Client: The target is an Agenet domain-containing protein from Myrtoideae.

Target sequence: MRFLPGQEVEIASKEEGLIGSYYVATIVKYIQNEFYLVQYKELLREDESGPLTEVIRGEDIRPTPPAKSLPTAAGFAMLDRVDALYNDGWWTGRITGKEGSTYIVHFENSGERLAFLDSDLRMHLEWINSNWIATTRRRTLLPQKQNID

Starting minibinder: MLTFAEVMKNLSKVDGSSFSRPRSIVRKMMRNGLLSVNDDLEFVFDPRKLTRQEIIIIRAIAKRYGLRVVEIR

The two are predicted to dock like this:
């Protein structure tokens, strides 16, 4: 699959400190050999002169997740795998509680538990072989086509 | 007190622009007053004001550039 200039995408990381995160970016251009120049939505250059750009290998790029990942009136169940919005990116964790109108999310990589509103959560989906696949304990979700392309 | 940019310039003159997402995140922490650099080029922060993941990111930067960290109260 090839990403097009102007397409909104998410960037995964294999780097220590960022494992389990996805940061929103836009494709600026294809370079070569499955490398793309991307511009981050929320991250800035170190001198704050503008949005951070980075050359990223295509295997670490995924499309924007489908709308069905968004919260519904039914909410999230215990042990659902979710992505939580914090530090300007999406961080994968698991529902371990609910307090009033917020959910408690446990993050395996840090071991911490933090509270989030449902508007800051989404169902965690994996992008594998151009299909959206759920990996929660609710394994009944079927693989899905990507949103575009 | 040194800025994040001054620290990174002094330590990454040979490294280029790698590790740019963690550096951008840590710069935001410094702008928000959650992280500073002292005259000994050590990252200084109050761990009670940061999440564990934020501290992991700070330590990853420190490890990559050979910096020490100081946790204060």
């Amino acid at each position: 699959m090839r990403f097009l200039p102007g397409q909104e995408v998410e960037i995964a990381s294999k780097e220590e400190g960022l494992i389990g995160s996805y940061y929103v970016a836009t494709i600026v251009k294809y370079i070569q050999n499955e490398f793309y120049l991307v511009q981050y939505k929320e991250l800035l250059r170190e001198d704050e002169s503008g949005p951070l750009t980075e050359v990223i290998r295509g295997e670490d790029i995924r499309p924007t997740p489908p709308a069905k990942s968004l919260p519904t009136a039914a909410g999230f169940a215990m042990l659902d795998r979710v992505d939580a919005l914090y530090n300007d990116g999406w961080w994968t964790g698991r529902i371990t509680g609910k307090e009033g109108s917020t959910y408690i999310v446990h993050f395996e990589n840090s071991g911490e538990r933090l509270a989030f509103l449902d508007s800051d959560l989404r169902m965690h989906l994996e992008w594998i072989n151009s299909n959206w696949i759920a990996t929660t304990r609710r394994r009944t979700l079927l693989p899905q086509k990507q949103n575009i392309d | 007190m040194l800025t994040f940019a001054e620290v990174m310039k002094n330590l990454s003159k040979v490294d280029g622009s790698s590790f740019s997402r963690p550096r951008s995140i840590v710069r935001k922490m410094m702008r928000n007053g959650l992280l500073s650099v002292n005259d000994d080029l050590e990252f200084v922060f109050d761990p009670r004001k940061l999440t564990r993941q934020e501290i992991i990111i700070i330590r990853a930067i420190a490890k990559r550039y050979g910096l020490r960290v100081v946790e204060i109260r």

Consultant: All structures and binding changes here are computed predictions, not laboratory measurements.

Client: The first trial is S20V+I25Y, in binder helix 2. Ser20 contacts target Leu52 and hydrogen-bonds to target Glu54, while Ile25 rests against target Tyr23. What happens?

Consultant: A large predicted loss, with no reliable binding pose. Valine cannot make serine's hydrogen bond and tyrosine may be too bulky, but their effects aren't separated.

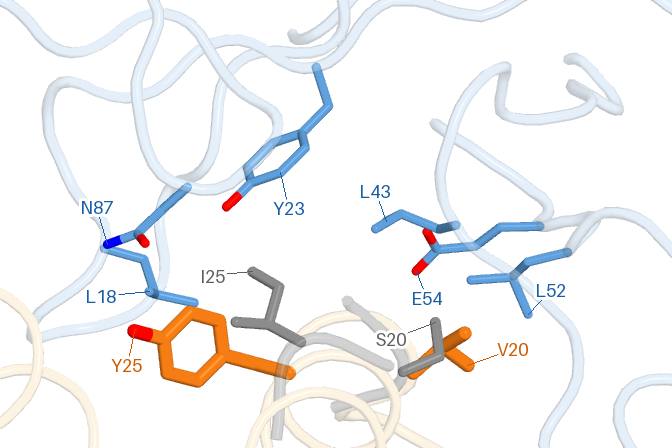
S20V+I25Y near target Tyr23, Leu52 and Glu54, with old side chains gray, new ones orange and target residues blue. Dashes in these pictures mark polar contacts in a single prediction; the text follows the consensus of the predictions, so the two can differ.

Client: And Q53D? In helix 3, Gln53 lies against target Trp91 and hydrogen-bonds to the target's Gly17 backbone.

Consultant: It is predicted to impair binding severely, leaving the binder's placement uncertain. Aspartate is probably too short for that bond, and its charge may repel target Glu112.

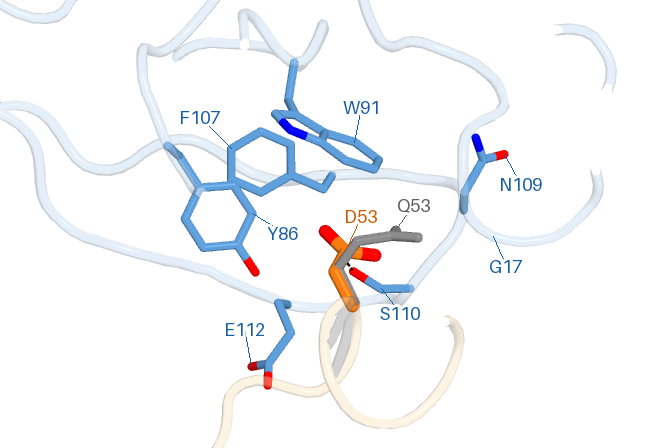
Q53D among target Gly17, Trp91 and Glu112.

Client: What about R21E+R27L in helix 2? Arg21 forms a salt bridge with target Glu54 and hydrogen-bonds to the target's Tyr40 and Ala12 backbone. Arg27 pairs with target Glu48.

Consultant: The predicted loss is large, and no convincing complex emerges. Removing both salt-bridging arginines and putting an acid beside target Glu54 is a plausible cause.

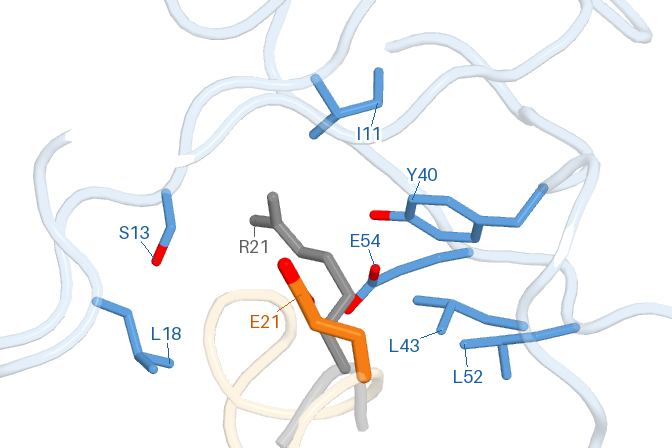
R21E near target Tyr40, Leu43 and Glu54.

Client: K28E reverses the charge of helix 2's Lys28, which pairs with target Asp88. How does it fare?

Consultant: This replacement alone brings a large predicted loss. There is no dependable pose, but attraction presumably becomes repulsion.

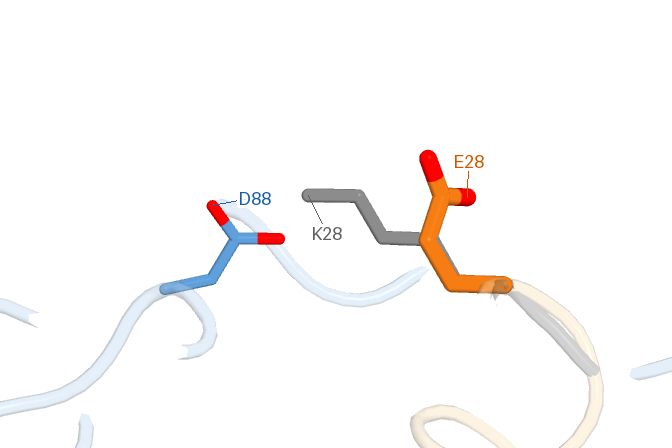
K28E beside target Asp88.

Client: What does I25L do, where isoleucine meets target Tyr23?

Consultant: It is predicted to improve binding, giving us the current lead. Leu25 contacts target Leu43, and binder Arg21 gains a hydrogen bond to the target's Ile11 backbone. Leucine's branching, farther from the backbone, may suit this hydrophobic patch better.

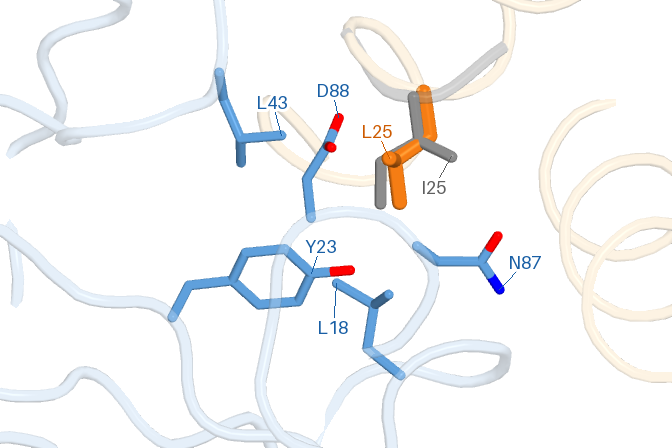
I25L near target Tyr23 and Leu43.

Client: On that lead, consider M8I+R21K+L25T+Q53L. Met8 in helix 1 grazes target Glu46, while Arg21, Leu25 and Gln53 meet target Glu54, Leu43 and Trp91, respectively.

Consultant: A heavy predicted loss, without a trustworthy pose. Lysine probably cannot reproduce arginine's hydrogen bonds, threonine offers less hydrophobic surface, and leucine lacks glutamine's amide. Any of these could contribute.

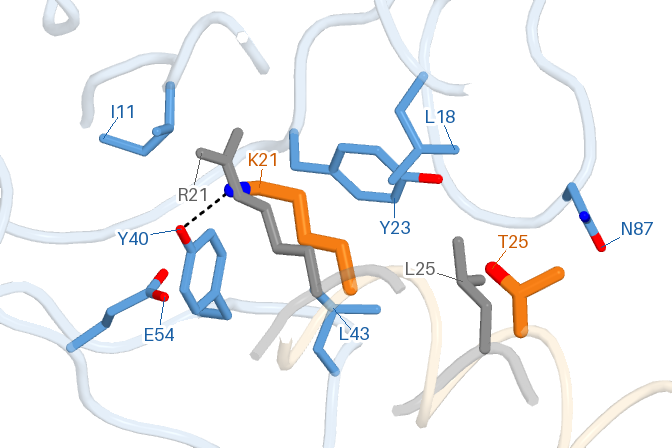
R21K+L25T near target Tyr23, Tyr40, Leu43 and Glu54.

Client: How about S24I+L25M? Ser24 hydrogen-bonds to the target's Leu44 backbone, and Leu25 touches target Leu43.

Consultant: The pair is predicted to impair binding sharply, and the docking becomes unclear. This face of helix 2 may lack room for a branched residue at 24 or a longer one at 25.

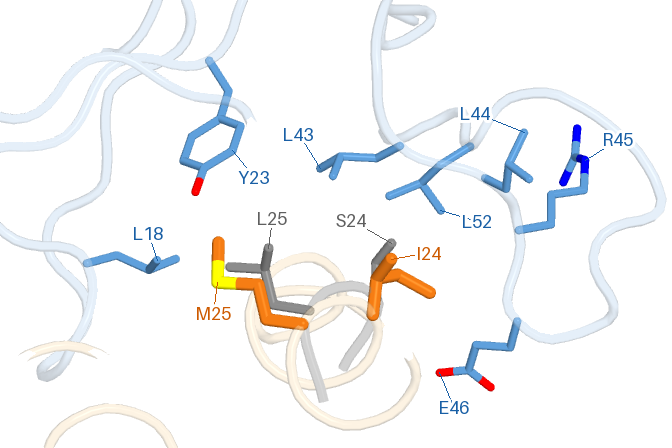
S24I+L25M near target Tyr23, Leu43 and Leu44.

Client: Take S24A+V26I+R52D+E54Q. Ser24 has that backbone bond, and Val26 has no steady target contact. In helix 3, Arg52 touches target Ser110 and Glu112 and bonds to the target's Gly111 backbone, while binder Glu54 brushes target Asn87.

Consultant: That gives a predicted loss. Ala24 meets target Leu43 and Gln54 hydrogen-bonds to target Asn87, but Asp52 loses the Gly111 bond and binder Thr51 loses target Tyr86. Repulsion between Asp52 and target Glu112 is a likely contributor.

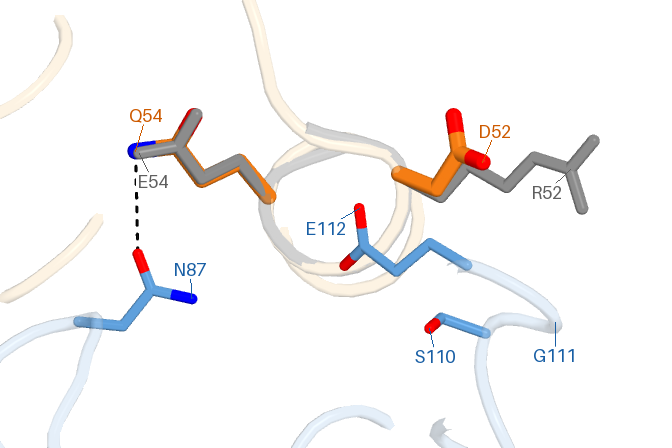
R52D+E54Q near target Asn87, Gly111 and Glu112.

Client: And E54Q alone, where the binder's glutamate skims target Asn87?

Consultant: Predicted binding is essentially unchanged, so the current lead stays. Gln54 again hydrogen-bonds to Asn87, apparently adding little. This points to the other replacements for the preceding loss.

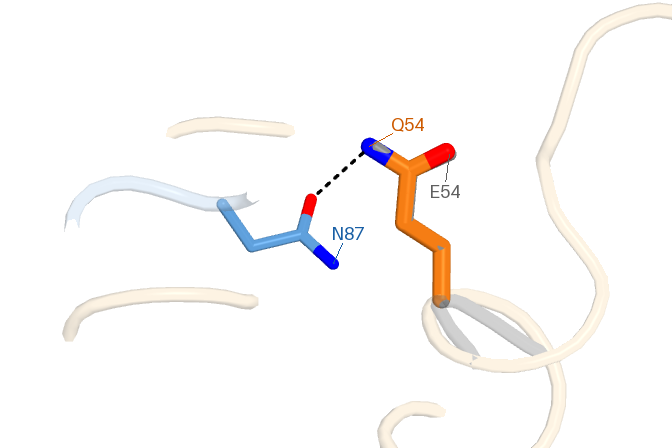
E54Q beside target Asn87.

Client: What of E54G+A60L in helix 3? Binder Glu54 has that faint contact, and Ala60 sits against target Glu16.

Consultant: A large predicted loss, with no well-defined complex. Glycine may destabilize the helix, or leucine may crowd the target's loop.

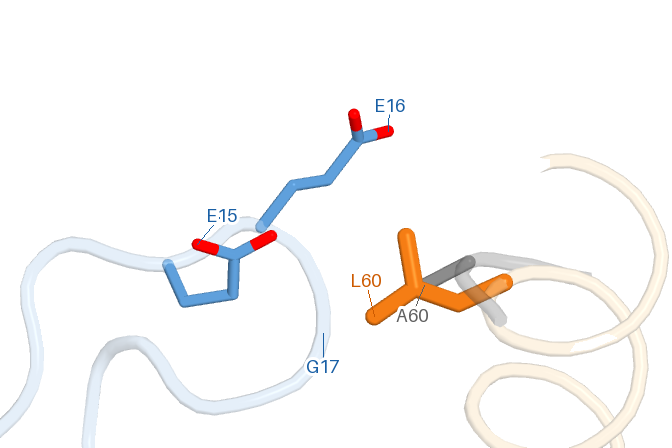
A60L near target Glu15, Glu16 and Gly17.

Client: Next is S18K+E54Q. Ser18, in a binder loop, has no steady target contact, and binder Glu54 only grazes target Asn87.

Consultant: This is a predicted gain, and both replacements join the current lead. Lys18 lightly touches target Glu15, while Gln54 bonds to Asn87. Since E54Q alone is neutral, lysine seems to matter, by itself or with glutamine, perhaps through attraction to the acidic target loop.

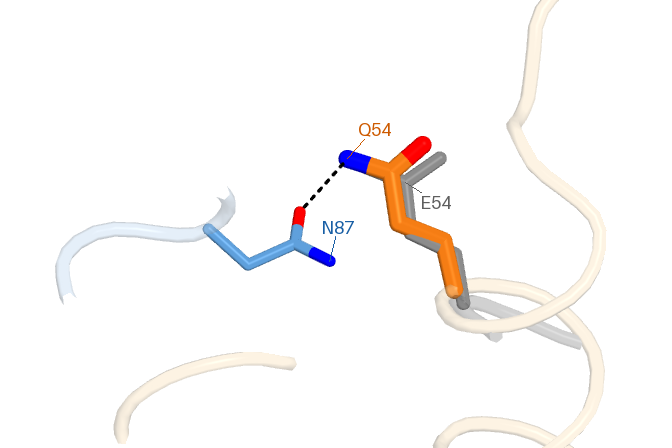
E54Q next to target Asn87.

Client: Then S20L+P22A+S24A+V69I? In helix 2, Ser20 bonds to target Glu54, Pro22 touches target Leu18, and Ser24 bonds to the target's Leu44 backbone. Val69, in strand 3, makes no lasting contact.

Consultant: Together they are predicted to improve binding, and all enter the current lead. Leu20 lies against target Leu52 and Glu54, Ala22 keeps target Leu18, and Ala24 meets target Leu43. Binder Arg27 now bonds to the Leu44 backbone. Added nonpolar contact may outweigh the lost serine bonds, though no single replacement can be credited.

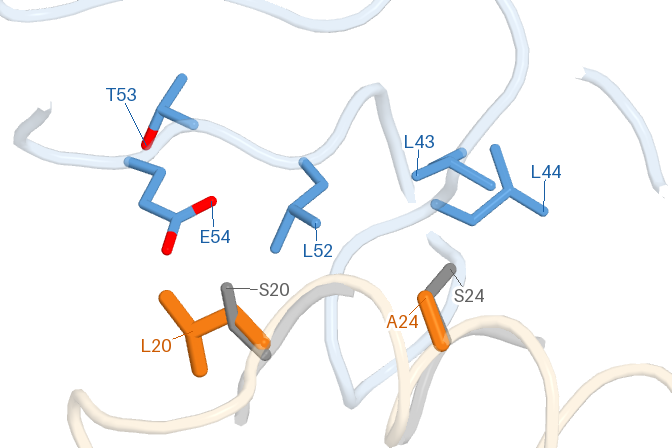
S20L+S24A near target Leu43, Leu44, Leu52 and Glu54.

Client: How does R21V+T51K+Q53E+K63R do? Arg21 holds its polar network and Gln53 bonds to target Gly17. Loop residue Thr51 touches target Tyr86, and Lys63 in helix 3 pairs with target Glu16.

Consultant: The predicted loss is large. Val21 keeps nonpolar contacts but loses arginine's hydrogen bonds and salt bridge. Glu53 bonds to target Tyr86 and Ser110, yet sits near negatively charged target Glu112. Those two seem likelier causes than Lys51, which adds target Leu114, or Arg63, which keeps its salt bridge.

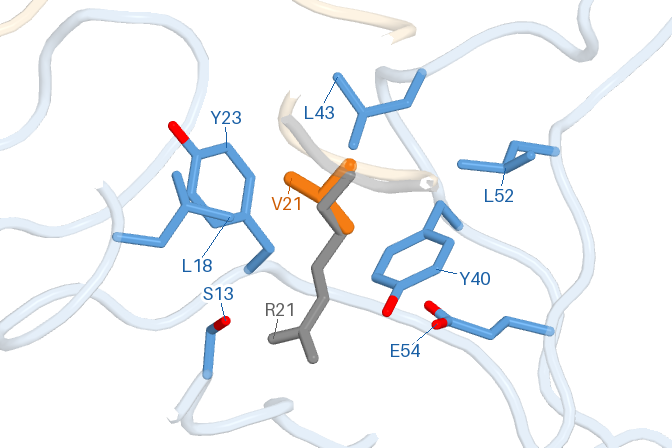
R21V among target Leu18, Tyr23, Tyr40, Leu43 and Glu54.

Client: And A5L+R59K? Ala5 in helix 1 skims target Glu46, and Arg59 in helix 3 has no stable target partner.

Consultant: Predicted binding holds level, so neither is kept. Leu5 just brushes target Glu46 and Asp47, and Lys59 stays unengaged. Both positions appear peripheral.

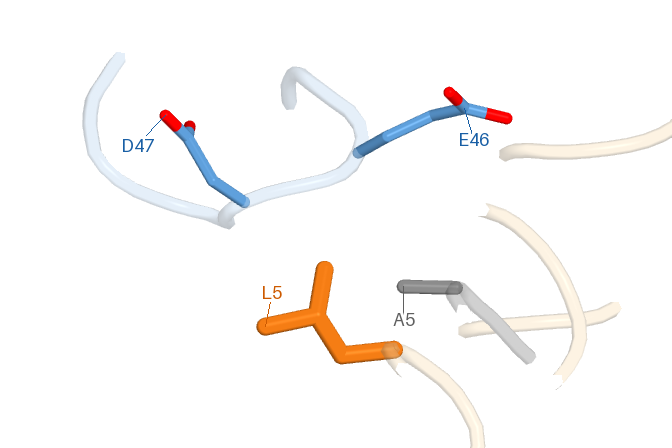
A5L near target Glu46 and Asp47.

Client: What about R31K, where helix 2's arginine forms a salt bridge with target Glu48?

Consultant: No appreciable change is predicted, and the current lead stands. Lysine preserves the bridge, suggesting either positive side chain serves.

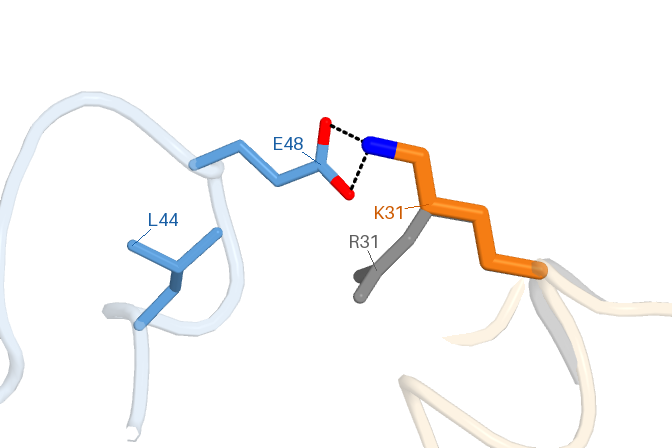
R31K near target Leu44 and Glu48.

Client: Consider A5L+I56K. Ala5 grazes target Glu46, and Ile56 in helix 3 rests on target Ser110.

Consultant: The prediction is about the same, so the pair isn't adopted. Leu5 stays marginal. Lys56 keeps Ser110 and bonds to the target's Asn109 backbone, and the contacts don't explain why that brings no gain.

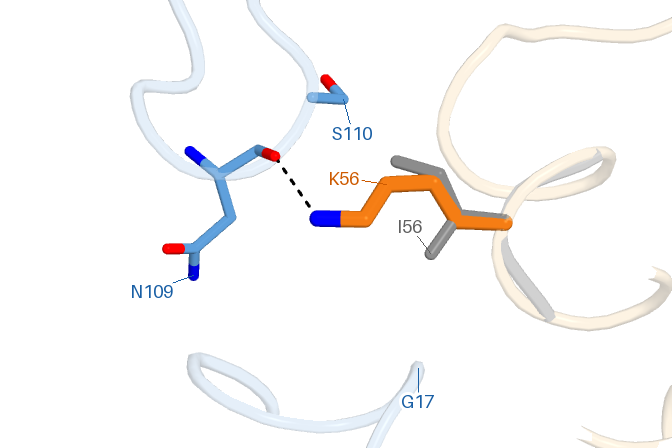
I56K near target Asn109 and Ser110.

Client: And M30E+T51L+R52K+I61V? Helical residues Met30 and Ile61 lack steady target contacts. Thr51 touches target Tyr86, and Arg52 contacts target Ser110, Gly111 and Glu112.

Consultant: The set is predicted to be neutral and isn't carried forward. Leu51 adds target Leu114, while Lys52 retains only Glu112. These changes may offset each other.

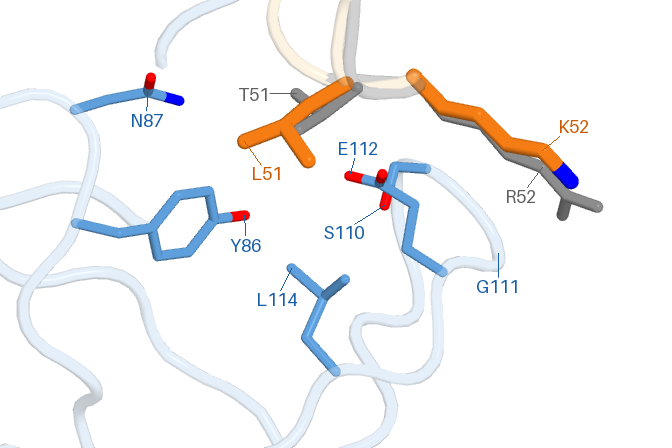
T51L+R52K near target Tyr86, Glu112 and Leu114.

Client: Which design is best overall?

Consultant: The current lead, with S18K+S20L+P22A+S24A+I25L+E54Q+V69I, shows a large predicted gain over the start and a confidently modelled interface.

Its sequence is: MLTFAEVMKNLSKVDGSKFLRARALVRKMMRNGLLSVNDDLEFVFDPRKLTRQQIIIIRAIAKRYGLRIVEIR

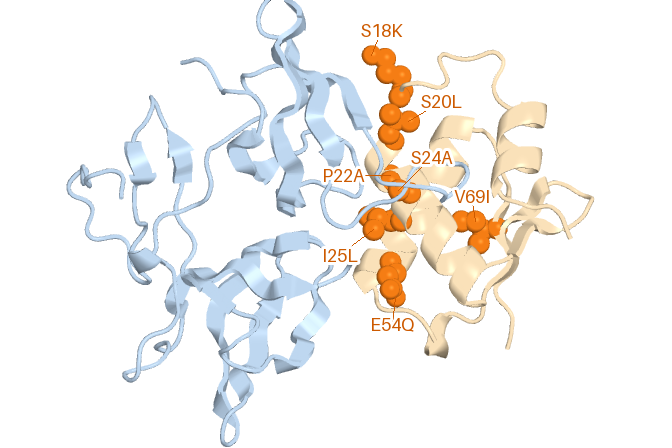
The whole final complex, with the target pale blue, the binder pale orange and side chains that differ from the start as orange spheres.

Client: What does this target want from a binder?

Consultant: The predictions favor two helices combining nonpolar contact with positive charges facing the target's acids. In helix 2, keep Arg21 for target Ala12, Tyr40 and Glu54, and Lys28 for target Asp88. Leu25 suits the target's Tyr23 and Leu43 patch, and Leu20, Ala22 and Ala24 are favored as a group. Position 31 accepts arginine or lysine.

In helix 3, keep Gln53's neutral amide by target Gly17 and Trp91. The favored design also retains hydrophobic Ile57 against target Leu18 and Trp91, and small Ala60 and positive Lys63 by target Glu16. Gln54 is favored together with Lys18 in the loop.

The predictions argue most directly against Glu28 and Asp53 in the binder. Replacing Arg21, putting an acid at 52, or adding bulk at 24, 25 or 60 also looks risky, although that evidence comes only from combined replacements.